# Mutational analysis of a nanobody designed against YqfC

The site on sporulation protein YqfC from Sulfobacillus thermosulfidooxidans posed a problem of mixed chemistry. Its strands presented a tryptophan and aliphatic side chains among acidic and basic residues, so a binder had to cover nonpolar surface while accommodating charges of both signs.

Target sequence: MKRGKNLTRVAQWLEIPPEVLVNVPRIEVVGHLQFRVENHRGLQKYGPEHIVLRLAEGYLVVRGKDLVIGWIDRGEILVTGQVHSLVFQEGQR

Starting nanobody: QVQLQESGGGLVQAGESLRLSCAASGGLSSNSKLGWFRQAPGKEREFVASIRLSGDSPYAMDFVKGRFTISRDNSKNTLYLQMNSLKPEDTAVYYCAAFERPPGSRTRGDLHYWGQGTQVTVSS

Computed backbone of the complex, before any changes:
């Protein structure tokens, strides 16, 4: 399947359907200083250099330094510190 | 200006219970988040539990889940932390905190307010 021939399918996602938005993570990152994740499914692992969040599909793996949870609840987490990387991982940690 | 005052700390034996209170005053909004942190000697302050003022459920970290319950009393503007089955490793200064995110703007940072802390000491 050629990428140019699939423009119509990509155009079908120009506006994300509302029902998809309630199930996907929304990530806000301010420089390398902090990140906020909405629509997470729980904290799997936490440490000053490594945070793993469960998502509806897969995991979000965050690496950094001096990471501190500033707030967490069932749907939101705010982390401060030095953020080095954020990686989506499929069905395994 | 939000002001937070903790009370209810003290010395207890392992296995006992203690209830912390936090009186909140000032300009908390319906979007305010309230929570408890703790700081043991020689360790960084760590998040313990939270609750939202508007229609949200309580949340607690796994290391205290099933033992600690966060709640609030709207008639008294008071946040509580019920601590059951206390262990020596729960010994810490406990802080009440309030967090505000201004409505409709992610370009404003969260406002963070802290109480003075209350000492909890659990002896074996």

All structures and binding effects came from computation, not experiment. Each mutant was compared with the template, the best design up to that point. Numbering ran sequentially along each chain, not by an antibody scheme, and residues belong to the nanobody unless assigned to the target.

## The tryptophan and its charged neighbors

Phe99Lys replaced a CDR3 ring that lay against target Gly70 and Trp71. Predicted affinity increased, and this mutant became the template. Lys99 still touched the tryptophan and formed a salt bridge with target Glu76, while Lys33 gained one with target Asp73 and Phe37 reached target Trp71. The new pairings probably outweighed the lysine's proximity to target Arg36 and the loss of Arg52's bridge to target Glu76.

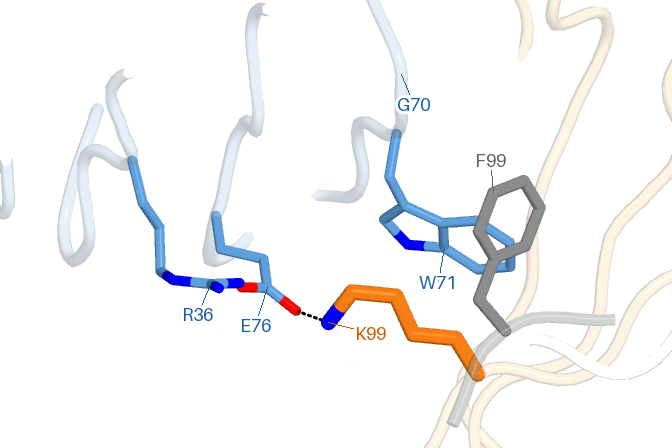
Phe99Lys beside target Arg36, Gly70, Trp71 and Glu76, with the old side chain gray, the new one orange and target residues blue. Throughout, dashed lines are the polar contacts of just the one model drawn; some don't hold up in repeat predictions, and the text doesn't count them.

Pro58Val, Tyr59Arg, Arg101Leu and Arg108Asn were combined. Pro58 had grazed target Arg74, and Tyr59 had covered target Ile72, Asp73 and Arg74. Arg101 and Arg108 had paired with target Glu28, and Arg101 also with target Glu38. Computed binding went down sharply, and no reliable complex emerged. Lost aromatic packing and salt bridges were plausible causes, but could not be separated.

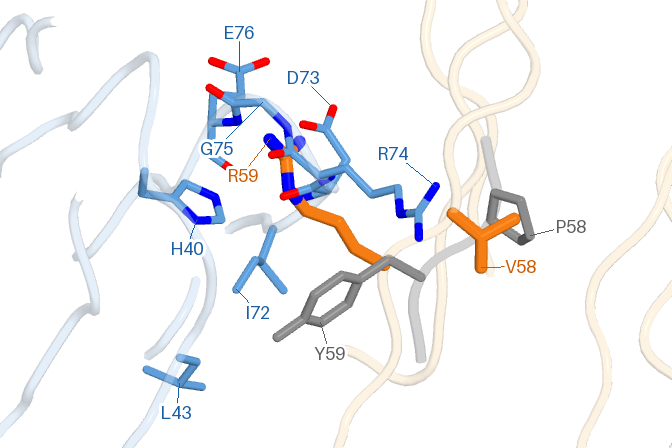
Tyr59Arg and Pro58Val, overlaid on the template's pose, near target Ile72, Asp73 and Arg74.

Gly35Val, Arg52Tyr, Arg101Asp and Arg108Lys altered a glycine at the edge of target Trp71, an arginine paired with target Asp73, and the arginines at target Glu28. Predicted affinity was far lower. The binding mode was uncertain, but an aspartate facing the target's glutamates may have been repelled, and valine may have crowded the tryptophan.

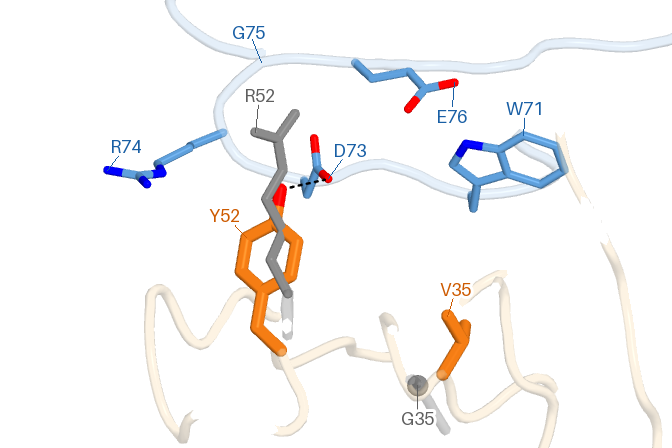
Arg52Tyr and Gly35Val near target Trp71, Asp73 and Glu76.

Another mutant carried Gly35Pro, Pro58Ala, Tyr59Glu and Arg108Lys, at positions that had touched the target from Trp71 to Arg74 and at Glu28. It was predicted to bind much more weakly and could not be placed reliably. Proline may have distorted the nanobody's strand, and glutamate may have been a poor neighbor for target Asp73.

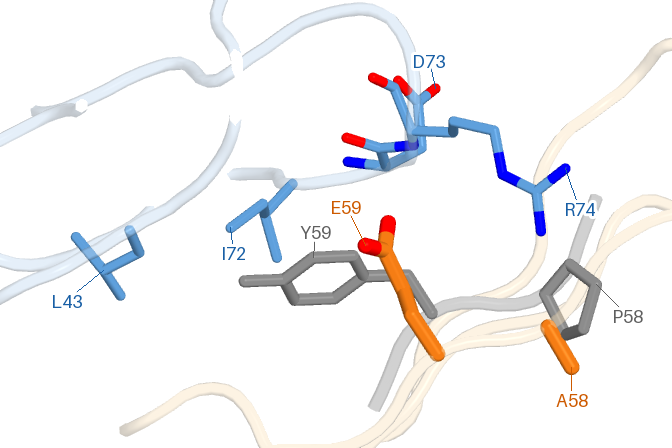
Tyr59Glu and Pro58Ala near target Leu43, Ile72, Asp73 and Arg74.

Leu34Phe enlarged a CDR1 residue in marginal contact with target Trp71. Predicted affinity was essentially unchanged, and the template was kept. The ring made no more contact than leucine had, and Arg52's bridge to target Asp73 disappeared at no evident cost.

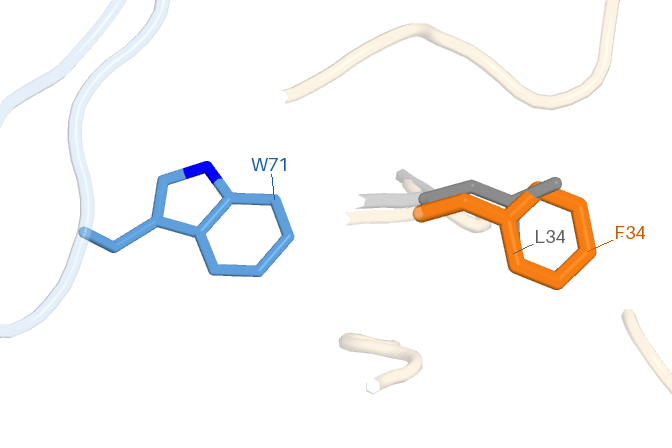
Leu34Phe beside target Trp71.

Arg52Gln, Tyr59Arg, Ala97Asn and Asp110Thr came together. Arg52 and Asp110 had paired with target Asp73 and Arg36, respectively, Tyr59 had covered target Ile72 through Arg74, and Ala97 had skimmed target Trp71. Predicted affinity decreased steeply, leaving no dependable structure. Removing salt bridges together with the tyrosine ring was a possible explanation.

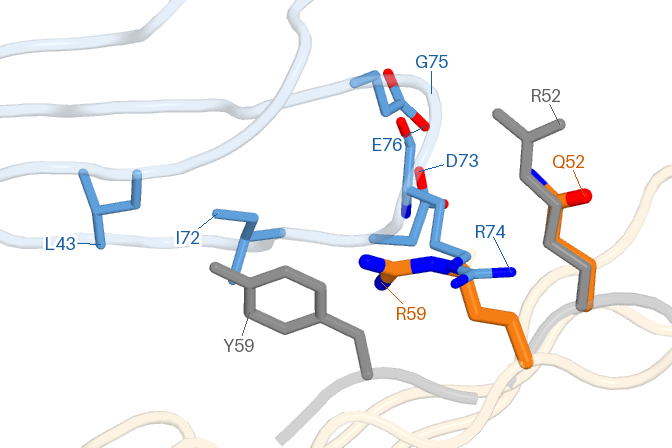
Tyr59Arg and Arg52Gln, overlaid on the template's pose, near target Ile72, Asp73 and Arg74.

## The target loop at Arg74

Ser57Val changed a CDR2 residue that only brushed target Arg74. Computed binding held about level, so serine stayed. Valine rested against that arginine while Arg52 lost its bridge to target Asp73, an exchange that apparently brought no net benefit.

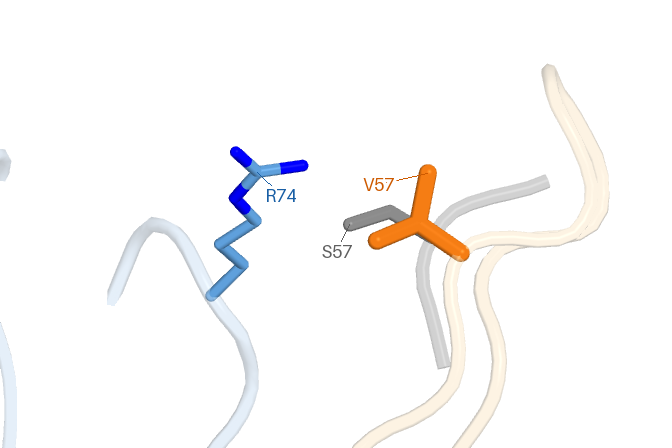
Ser57Val beside target Arg74.

Ser57Asp put a negative charge at the same lightly contacting position. This mutant was predicted to bind more tightly and became the template. Asp57 still made little contact with target Arg74, and the Arg52 bridge was again lost, so direct contacts did not explain the gain. Longer-range attraction to the target's arginine, which neither serine nor valine could supply, was a reasonable inference.

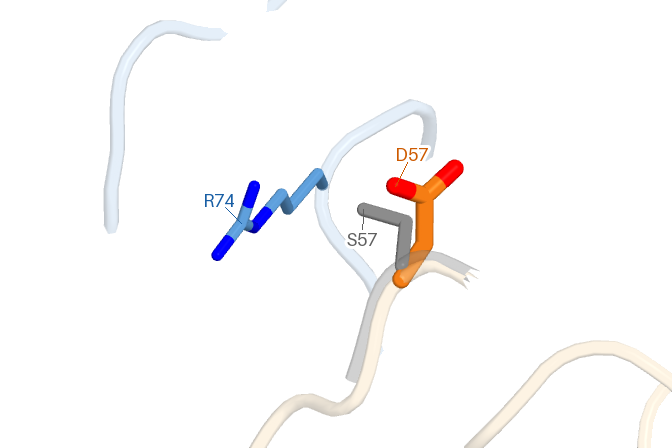
Ser57Asp beside target Arg74.

## CDR3 and the strands around target Arg36

Thr107Leu replaced a CDR3 residue with no persistent target contact. Predicted affinity stayed about the same, and the mutation was not adopted. Leucine likewise found no partner, although elsewhere Asp57 formed a salt bridge with target Arg74.

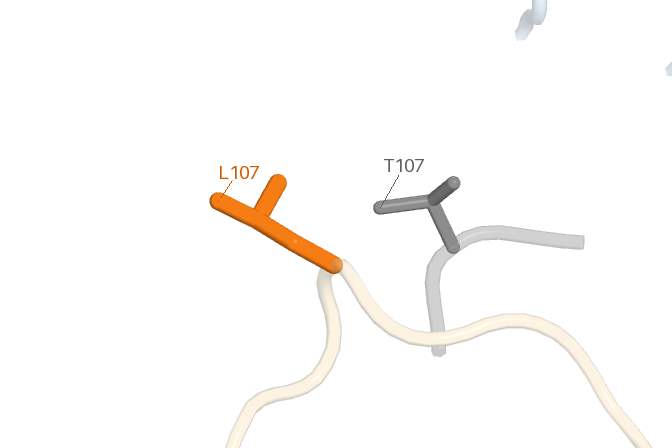
Thr107Leu, with no target residue near enough to be drawn.

Arg108Leu removed an arginine that, in the current template, no longer engaged the target consistently. Computed binding scarcely moved, and the template stood. Yet Leu108 lay against target Glu28, Val29, Val30, Gln34 and Arg36, with a backbone hydrogen bond to the last. The cost of burying polar groups may have offset this packing.

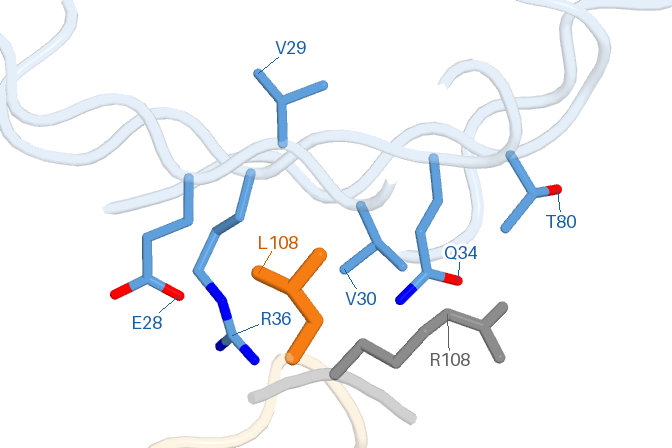
Arg108Leu among target Glu28, Val29, Val30, Gln34 and Arg36.

## The strand carrying target Trp71

Leu34Ile, Ser50Arg, Tyr59Phe and Thr107Asn were introduced together. Ser50 had sat against target Trp71 and hydrogen-bonded to the backbone of target Ile72, and Tyr59 had covered target Ile72 and Asp73. Leu34 and Thr107 had made little or no contact. Predicted affinity fell far below the template's, with no trustworthy arrangement of the chains. Arginine may have been too bulky for the serine's place, though its effect was not isolated.

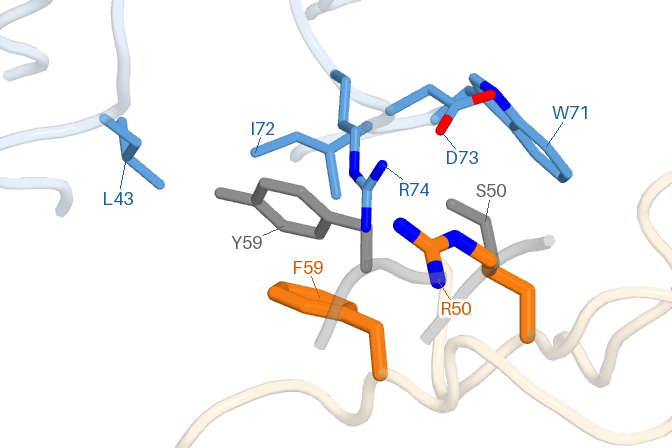
Ser50Arg and Tyr59Phe near target Trp71, Ile72 and Asp73.

Gly35Ser, Pro58Phe, Lys99Ile and Arg108Leu replaced the lysine paired with target Glu76 and three residues making at most faint contact. Computed binding went down greatly. Ser35 and Ile99 touched target Trp71, and Leu108 reached target Val30 and Gln34. However, position 99 lost its salt bridge, Lys33 left target Asp73 and lay near the like charge of target Arg36, and Phe37 lost the tryptophan. The added contacts apparently could not replace this network.

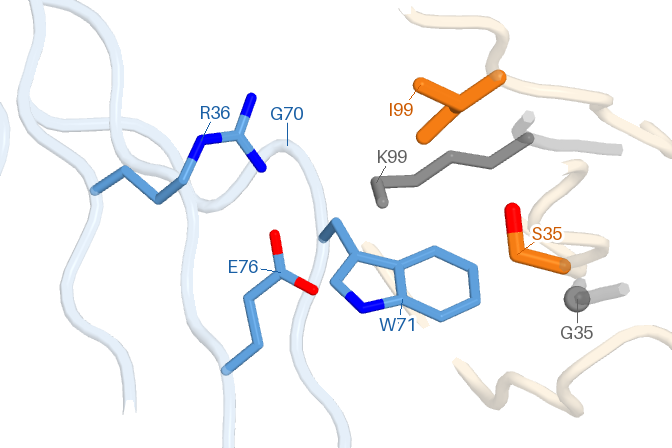
Lys99Ile and Gly35Ser near target Arg36, Gly70, Trp71 and Glu76.

Lys33Tyr, Leu34Ala, Tyr59Leu and Lys99Met removed both lysines that contacted target Trp71 and Glu76, the peripheral leucine, and the tyrosine over target Ile72 and Asp73. The mutant was predicted to bind far more weakly, and its orientation was unresolved. Loss of positive charge opposite the target's acidic residues probably contributed.

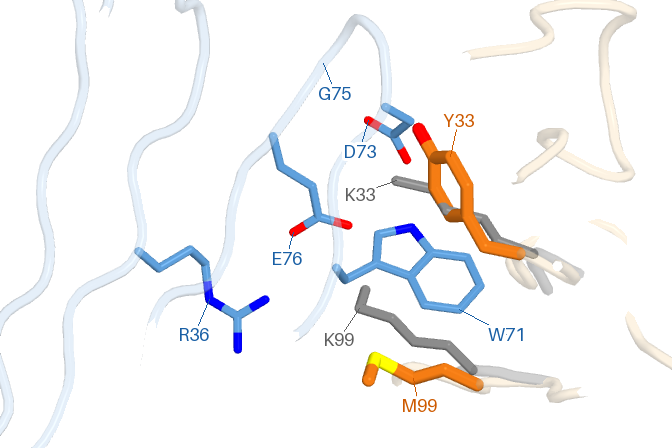
Lys33Tyr and Lys99Met, overlaid on the template's pose, near target Trp71, Asp73 and Glu76.

## The CDR2 and CDR3 flanks

Arg52Lys changed a residue that by then had no lasting target contact. Predicted affinity was similar, and arginine was retained. Lysine also stayed unengaged, consistent with the neutral result.

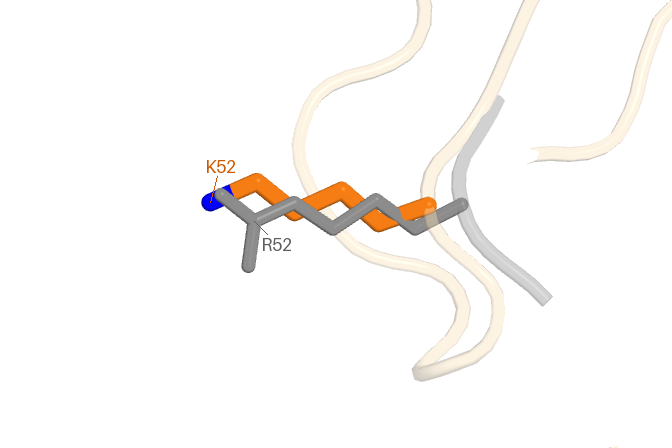
Arg52Lys, with no target residue in drawing range.

Arg101Thr, Thr107Leu, Arg108Leu and His112Phe all fell in CDR3. Arg101 had paired with target Glu38, His112 had grazed target Gly70, Trp71 and Leu78, and the other two had lacked stable contacts. Predicted affinity was higher, and all four entered the template. Leu107 now covered target Val30, Gln34, Phe35, Arg36 and Leu78, and Phe112 pressed against target Trp71 and Leu78. Thr101 only skimmed target Arg36, Leu108 had no steady partner, and Asp57 paired with target Arg74. Better nonpolar coverage probably helped, but each leucine had been neutral alone, and no single mutation could be credited.

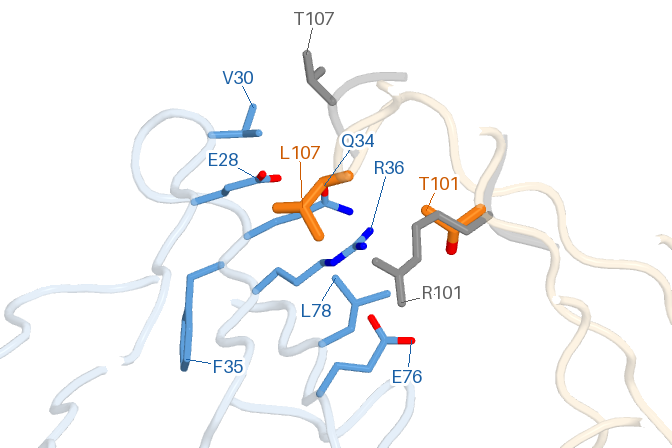
Thr107Leu and Arg101Thr near target Val30, Gln34, Phe35, Arg36 and Leu78.

Arg52Lys was repeated on this template, where Arg52 still lacked a regular partner. Computed binding again showed no clear change, and the mutation was set aside. As before, lysine did not engage the target.

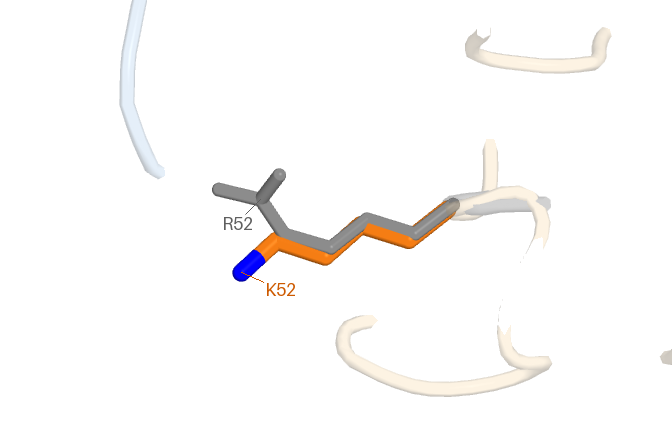
Arg52Lys on the updated template, with no target residue close enough to show.

## The interface as a whole

The best design combined Ser57Asp, Phe99Lys, Arg101Thr, Thr107Leu, Arg108Leu and His112Phe. Its predicted affinity was far higher than the starting nanobody's, and its interface was modelled with confidence.

Final nanobody: QVQLQESGGGLVQAGESLRLSCAASGGLSSNSKLGWFRQAPGKEREFVASIRLSGDDPYAMDFVKGRFTISRDNSKNTLYLQMNSLKPEDTAVYYCAAKETPPGSRLLGDLFYWGQGTQVTVSS

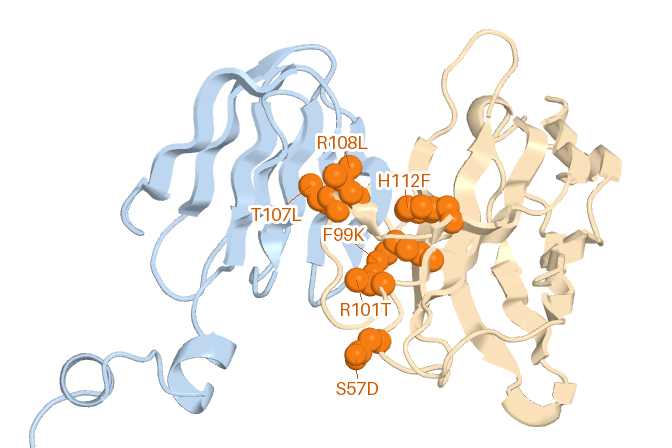
The final complex, with the target pale blue, the nanobody pale orange and side chains that differ from the start as orange spheres.

The predictions favored surrounding target Trp71 with aromatic rings (Phe37, Phe47 and Phe112) and with lysines at 33 and 99, whose hydrocarbon stems could meet the ring while their charges reached the target's Asp73 and Glu76 patch. A small hydrogen-bonding residue at 50 and tyrosine at 59 suited target Ile72. Aspartates at 57 and 110 faced target Arg74 and Arg36, while nonpolar Met61 and Leu107 covered the patches around target Ile69 and Val30, respectively. Only the gains from Lys99 and Asp57 were isolated by single mutations.

The predictions disfavored combinations that removed the central lysines, replaced Tyr59, enlarged Gly35 or put a bulky residue at 50, although individual blame remained uncertain. Extra packing alone at 57 or 108 brought no predicted gain.